Mutations in a nanobody designed against TsaB

The target was the TsaB subunit of N6-L-threonylcarbamoyladenine synthase from Candidatus Campylobacter infans.

Target sequence: MLKKMKKIDLLVIALGAPLLVGVYENGSLIESKSFDEQASEALILALCDFNQKYHIQKIIYANTPGSFMGLKVAFVILKSYAIAKDCELFGVSGFALNAGGAIRANKNFCFVQENGKITLKKAEPTSFVLPQSLNDLSLSAQAEPVYCIEPV

Starting nanobody (both chains numbered sequentially): QVQLQESGGGLVQAGGSLRLSCAVSGSTFIFDDMGWYRQAPGKQREFVASIMYNGLPIYRDSVKGRFTISRDNAKNTVYLQMNSLKPEDTAVYYCNADTDYGGLSGRAEDYWGQGTQVTVSS

A model of the two together, with the target as the first chain:
């Protein structure tokens, strides 16, 4: 007899430490993990653990804004899983996951959203929070990283 | 081996212009941040300008409107166009490049050039 695995969605926030991974059943948060170190390996291990425990229907990840290498590494890992397991991958704005606060860009600066534009400022980054419900997130089917570009 | 090489410094009269360049060699990465710092004799090194891989610039207030930073990711090169130069802009200008995986990796890289002298005479 095949074991029935609960159908879930994942939300991955990898825009800064800690890495946050949330498990959602019918849009409601049921389990979460937080990782402070070896974040690329931590994400791979979390996917492996959840793949053994759950049937993953879709993955949502914060695909903007973030560091170039941070966004690229997260996308490669999650896209590879999505292809291998035939699951959907969606993007969401990181600003939707920290109440519109600052997001770490590099050692000196954060991304801030002002008047509909993204700029760099010296600021303290705002912590991300896994929402209790996925229902209010605006998902993008274009899951590639969005590397913010402004005219120079 | 990663190396940053500045060029374009020199002596210029007040009100003049200079264009600094910094080329990165030996890198296998696109740096998240590239920029310029400067240090006058007897002073601490200070931030001048930086630009992210995506073209987002930031400037020290005293140079905003006079200096323009740009980067060419294909050439792994950053530029600083310095207009309306003042004697107080006299310093050694250092190129900086770094990468921070946003906490996703255990690796952060921070590289500096050897500096290029900019001297603005009255």
């Amino acid at each position: 007899m095949l074991k029935k695995m609960k159908k879930i969605d994942l939300l991955v926030i990898a825009l800064g430490a800690p890495l946050l991974v949330g498990v959602y059943e019918n849009g409601s948060l049921i389990e979460s993990k937080s990782f402070d170190e070896q974040a690329s390996e931590a994400l791979i291990l979390a996917l492996c653990d959840f793949n053994q425990k759950y049937h993953i229907q879709k993955i949502i990840y914060a695909n903007t804004p973030g560091s170039f290498m941070g966004l690229k590494v997260a996308f490669v890992i999650l896209k590879s899983y999505a292809i291998a397991k035939d699951c959907e991958l969606f993007g969401v704005s990181g600003f939707a996951l920290n109440a519109g606060g600052a997001i770490r860009a590099n050692k000196n600066f954060c991304f801030v959203q002002e008047n509909g534009k993204i700029t760099l400022k010296k600021a303290e980054p705002t912590s991300f929070v896994l929402p209790q419900s996925l229902n209010d997130l605006s998902l993008s089917a274009q899951a590639e990283p969005v590397y913010c570009i402004e005219p120079v | 081996q990663v190396q940053l090489q500045e060029s374009g410094g020199g002596l210029v009269q007040a009100g003049g212009s200079l264009r600094l360049s910094c080329a990165v060699s030996g890198s296998t990465f696109i740096f998240d941040d590239m920029g310029w710092y400067r240090q006058a004799p007897g002073k601490q090194r200070e931030f001048v300008a930086s630009i992210m891989y995506n073209g987002l610039p930031i400037y020290r207030d005293s140079v905003k409107g006079r200096f323009t930073i740009s980067r060419d990711n294909a050439k792994n090169t950053v530029y600083l166009q310095m207009n309306s130069l003042k004697p107080e802009d006299t310093a050694v200008y250092y190129c900086n490049a770094d990468t921070d995986y946003g906490g996703l990796s255990g690796r952060a890289e921070d590289y500096w050039g050897q500096g290029t002298q900019v001297t603005v005479s009255s």

All structures and changes in binding described here came from computation, not from experiment.

Trial 1. Leu104Arg, in CDR3, left predicted affinity about the same, and the starting design remained the parent sequence. Leu104 had packed against target Ala14, Ala39, Val73 and Ala74, with a backbone hydrogen bond to Ser40. Arginine only grazed this largely nonpolar patch. The contacts did not explain why that loss was tolerated.

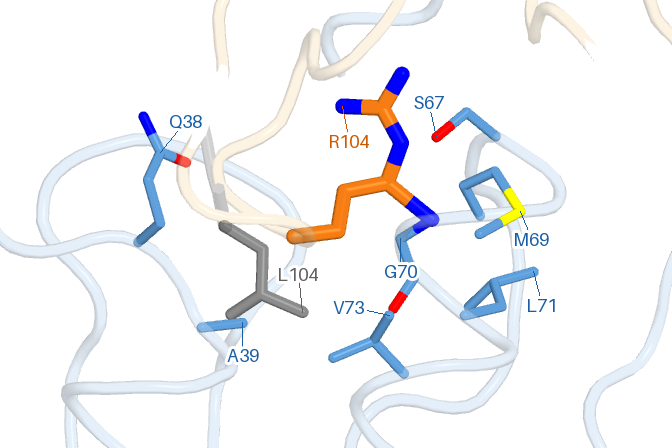
Leu104Arg near target Gln38, Ala39 and Val73, with the old side chain gray, the new one orange and target residues blue. Each close-up shows one of several predicted models, with close polar atoms joined by dashes; the description keeps to bonds found in a majority of the models.

Trial 2. Asp32Glu, in CDR1, raised predicted affinity and was carried forward. Aspartate had packed on target Ser67 and hydrogen-bonded to the Phe68 backbone. Glutamate kept both contacts, packed on Phe68 and also bonded to the Met69 backbone. These two residues begin a helix, where free backbone amides suit a carboxylate, and the longer side chain may have reached them more comfortably.

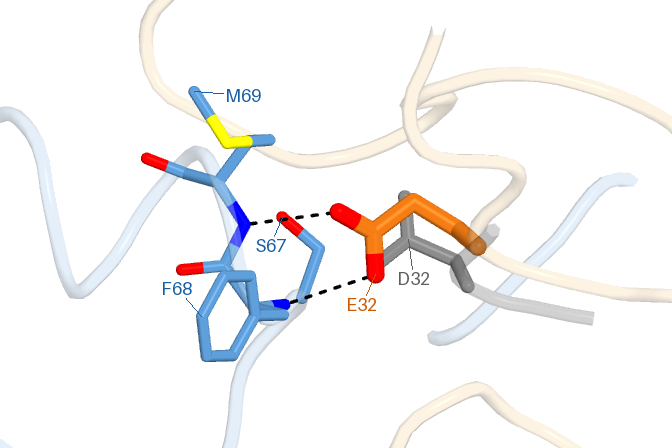
Asp32Glu beside target Ser67, Phe68 and Met69.

Trial 3. With Ile30Lys, Glu32Asp and Leu104Ala together, predicted affinity fell sharply, and the parent sequence was kept. Lysine gave up the packing of CDR1 Ile30 on target Phe68 and Met69, while alanine made only glancing contacts. Asp32 retained both backbone hydrogen bonds. The pose shifted, and binder Met52 left target Ala105, Phe111 and Leu120. Lost hydrophobic packing was a plausible cause, although no single mutation could be blamed.

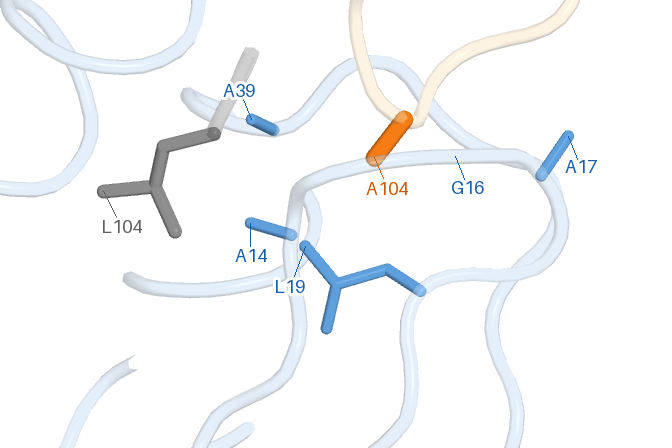
Leu104Ala near target Ala14, Leu19 and Ala39, with the old binder laid onto the new pose.

Trial 4. Glu32Tyr, Leu56Trp and Leu104Tyr caused a large fall in predicted affinity and were discarded. No reliable pose was obtained. Tyrosine removed the carboxylate at the target helix, and bulky rings replaced two packed leucines, including CDR2 Leu56 against target Phe111 and Leu120. Crowding was possible but could not be confirmed.

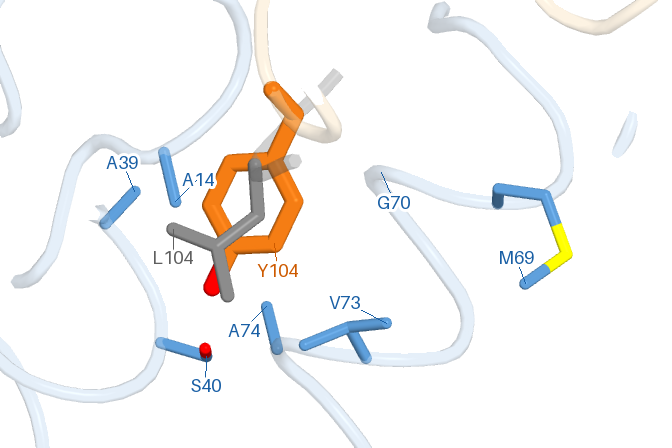
Leu104Tyr near target Ala14, Ala39, Val73 and Ala74.

Trial 5. Predicted affinity fell with Ser50Pro and Leu56Phe, both in CDR2, so the parent sequence stood. Proline, like serine, only brushed target Phe109. Phe56 kept target Leu120 but exchanged Phe111 for Ile149 and Glu150, and binder Met52 lost its packing on Ala105, Phe111 and Leu120. Either the larger ring or the constrained proline backbone may have unseated the loop.

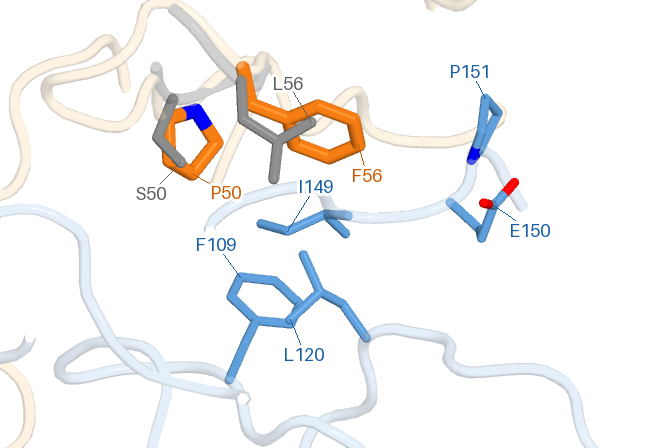
Leu56Phe and Ser50Pro near target Phe109, Leu120 and Ile149, with the old binder laid onto the new pose.

Trial 6. Asn54Glu in CDR2 and Tyr101Glu in CDR3 lowered predicted affinity greatly and were not kept. Asn54 had hydrogen-bonded to the backbone of target Tyr147, whereas glutamate lay against Phe68 and Tyr147 without that bond. Glu101 lost the tyrosine's packing on target Asn106 and Lys107, and binder Leu56 left target Phe111. Neither new charge found a partner, which probably made the exchange costly.

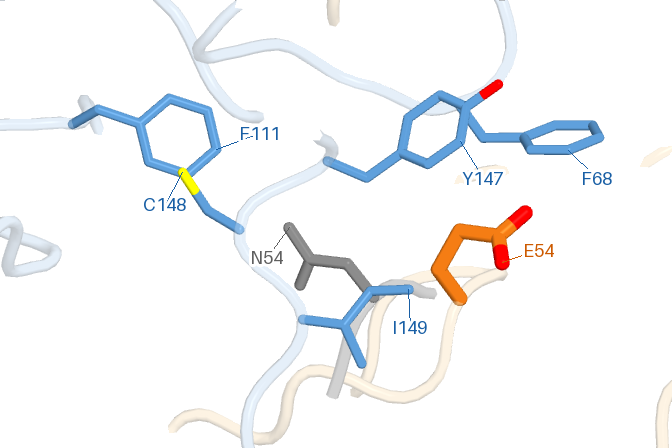
Asn54Glu near target Phe68, Phe111 and Tyr147.

Trial 7. Gly102Thr and Asp110Leu, both in CDR3, gave a rise in predicted affinity and entered the parent sequence. Gly102 had scarcely met the target, but Thr102 packed on target Arg104 and hydrogen-bonded to Ser67 through its own backbone. Leu110 forfeited a salt bridge to target Lys107. Binder Asn54 moved its hydrogen bond from the backbone of target Tyr147 to that of Ile149. The new contacts apparently outweighed the losses, though the two mutations were not separated.

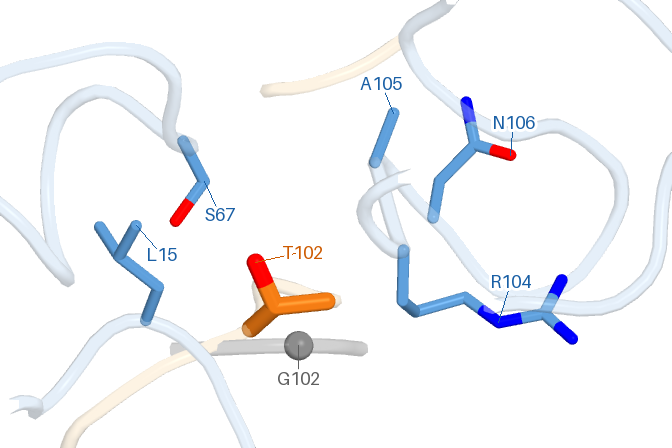
Gly102Thr near target Ser67, Arg104 and Asn106.

Trial 8. Predicted affinity dropped steeply with Leu56Ile and Gly103Thr, which were rejected. The complex could not be modelled with confidence. Leu56 had packed among target Phe111, Ile118, Leu120 and Ile149, while CDR3 Gly103 had made only light contacts. Both replacements branch next to the backbone, which might have spoiled the fit or restricted the loops.

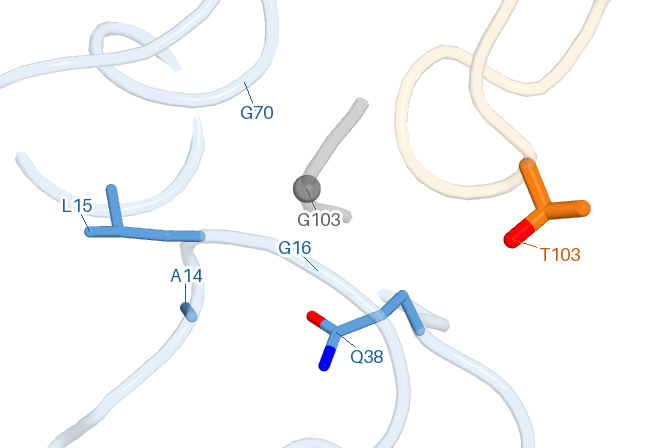
Gly103Thr near target Ala14, Leu15 and Gly16, with the variant laid onto the earlier design's pose.

Trial 9. Tyr53Phe, Asn54Ser and Ser105Gly raised predicted affinity, and all were adopted. In CDR2, Phe53 packed on target Phe68 as tyrosine had, suggesting that the hydroxyl was dispensable. Ser54 hydrogen-bonded to the target Cys148 backbone in place of Ile149, and binder Pro57 gained packing on target Glu150. In CDR3, Gly105 lost the serine's hydrogen bonds to target Gln38. These exchanges did not clearly account for the gain.

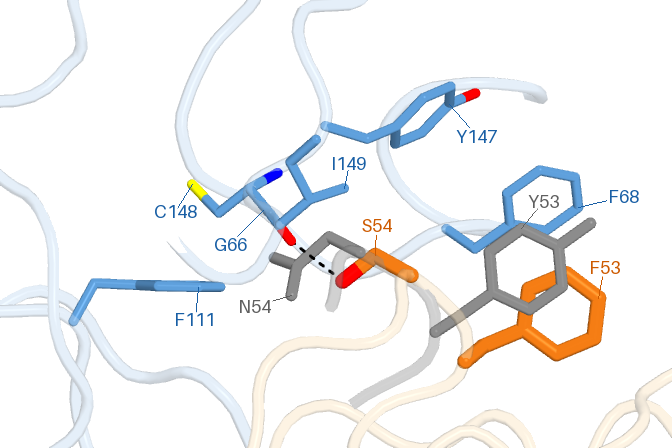
Asn54Ser and Tyr53Phe near target Phe68, Tyr147 and Cys148.

Trial 10. Gly55Lys, Pro57Asn and Gly103Gln brought a large fall in predicted affinity, leaving the parent sequence unchanged. Lys55, like glycine, only skimmed target Glu150, and Asn57 lost the proline's packing there. Gln103 gained packing and a hydrogen bond at target Leu15, but binder Glu32 stopped packing on target Phe68. Replacing two glycines and a proline may have disturbed the shapes of CDR2 and CDR3.

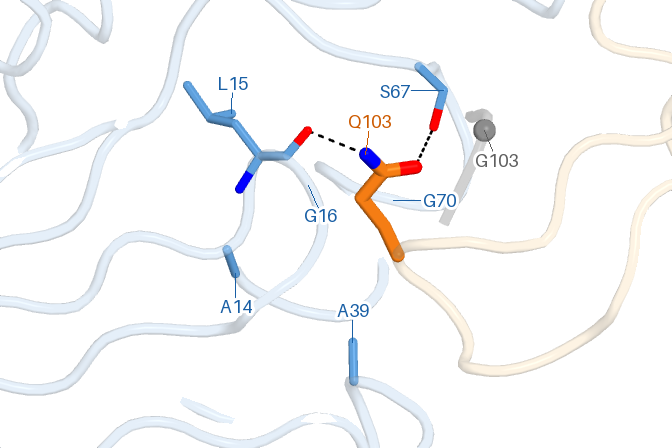
Gly103Gln near target Ala14, Leu15 and Gly16, with the old binder laid onto the new pose.

Trial 11. Under Ser50Thr, Gly55Tyr and Leu56Met, predicted affinity fell markedly, and the set was dropped. Neither Thr50 nor Tyr55 made a substantial contact. Leu56 had bridged target Phe111, Leu120, Cys148 and Ile149, whereas methionine packed only on Thr119 and Leu120. Losing that bridge may have contributed, as may losing the adjacent glycine.

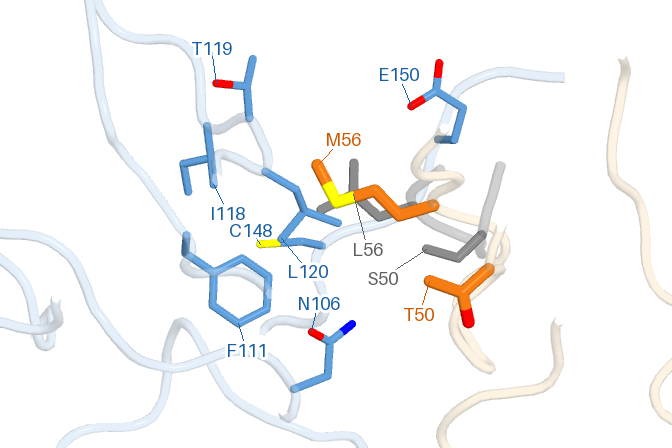
Leu56Met and Ser50Thr near target Phe111, Thr119 and Leu120.

Trial 12. Ile30Met alone lowered predicted affinity substantially and was not retained. Isoleucine had packed on target Met69, while methionine packed on Phe68 instead. The compact, branched side chain may have suited this helix surface better than a flexible one. However, hydrogen bonds were gained elsewhere, and the contacts did not explain the size of the fall.

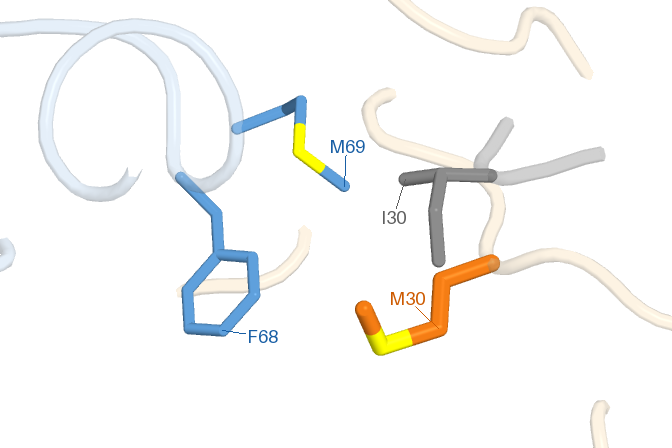
Ile30Met beside target Phe68 and Met69.

Trial 13. Predicted affinity rose with Gly106His and Leu110Asp, which joined the parent sequence. In CDR3, His106 hydrogen-bonded to target Gln38, where glycine had made no lasting contact, and Asp110 restored the salt bridge to target Lys107. Binder Tyr37 and Asp100 also regained hydrogen bonds to target Asn108 and Ser67, respectively. Both new side chains found polar partners, so either or both could have helped.

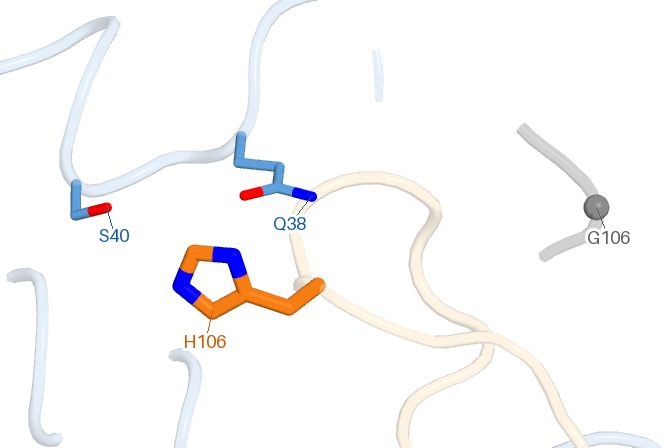
Gly106His near target Gln38 and Ser40, with the old binder laid onto the new pose.

Trial 14. Ser54Trp produced a steep fall in predicted affinity, and serine was kept. Tryptophan packed on target Phe68, Phe111 and Tyr147 but lost the hydrogen bond to the Cys148 backbone. Binder Met52 also lost target Phe111 and Leu120. The large ring probably displaced its neighbor, so the added aromatic contact came at the expense of existing packing.

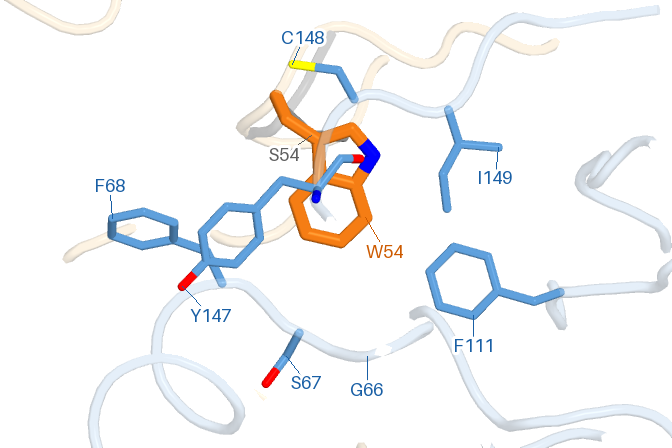
Ser54Trp among target Phe68, Phe111, Tyr147 and Cys148.

Trial 15. Phe53Tyr, Ser54Pro and Gly103Ser reduced predicted affinity greatly and were set aside. Tyr53 still packed on target Phe68 and added Met69, while Ser103 made little contact. Pro54, which cannot donate a hydrogen bond, left target Tyr147 and Cys148 for Phe68. The pose shifted, and binder Met52 and Leu56 both lost target Phe111. A poorer CDR2 fit seemed likely, though no mutation was isolated.

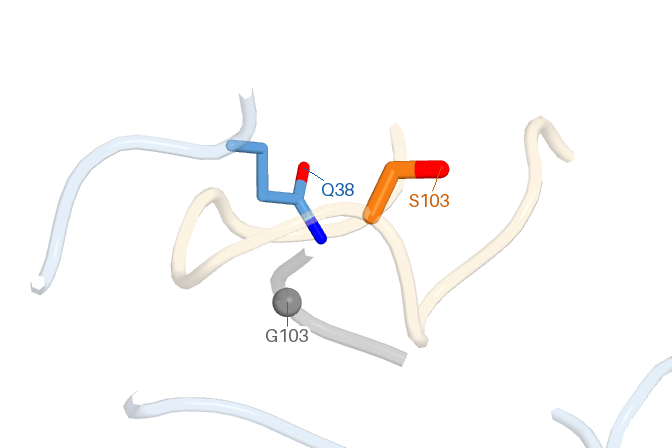
Gly103Ser near target Gln38, with the old binder laid onto the new pose.

Trial 16. Predicted affinity fell with Tyr101Glu alone, and the parent sequence was retained. The tyrosine had packed on target Asn106 and Lys107. Glutamate lay against Met69 instead of pairing with the lysine, and binder Asp100 and Thr102 lost their hydrogen bonds to target Ser67 and Ala17, respectively. The ring may therefore have helped to position this stretch of CDR3.

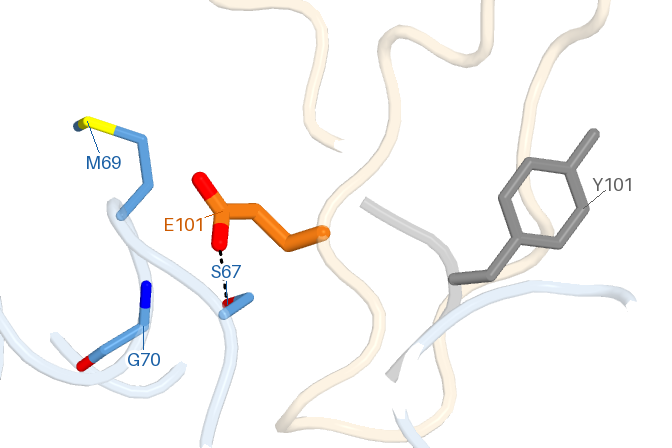
Tyr101Glu near target Ser67, Met69 and Gly70, with the old binder laid onto the new pose.

The best design came from trial 13 and carried Asp32Glu, Tyr53Phe, Asn54Ser, Gly102Thr, Ser105Gly and Gly106His. Its predicted affinity was far above that of the starting nanobody, and its interface was modelled with confidence.

Final sequence: QVQLQESGGGLVQAGGSLRLSCAVSGSTFIFEDMGWYRQAPGKQREFVASIMFSGLPIYRDSVKGRFTISRDNAKNTVYLQMNSLKPEDTAVYYCNADTDYTGLGHRAEDYWGQGTQVTVSS

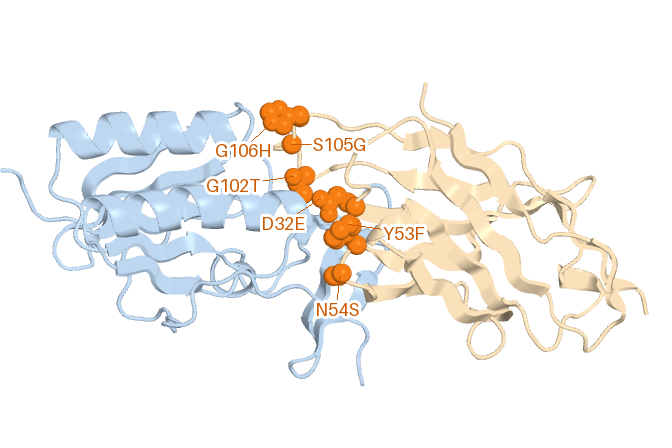
The final complex, with the target pale blue, the binder pale orange and side chains that differ from the start as orange spheres.

The predictions favored a binder with glutamate at position 32, bonded to the backbone of target Phe68 and Met69, and with Ile30 and an aromatic residue at 53 packed alongside. Binder Phe47, Met52, Leu56 and Ile58 covered the hydrophobic strand surface formed by target Phe109, Phe111 and Leu120. Binder position 54 did best with a small polar residue able to bond to the target backbone around Cys148. In CDR3, the favored design placed Tyr101 on target Asn106 and Lys107, Thr102 at Ala17, His106 at Gln38 and Asp110 at Lys107. Binder Leu104 added nonpolar packing, although arginine was tolerated there in the starting design.

The clearest substitutions to avoid, each tested alone, were methionine at binder position 30, tryptophan at 54 and glutamate at 101. Replacing binder Gly55, Leu56 or Gly103 always coincided with lower predicted affinity, but these were changed only in combinations, so the case for preserving them was less certain.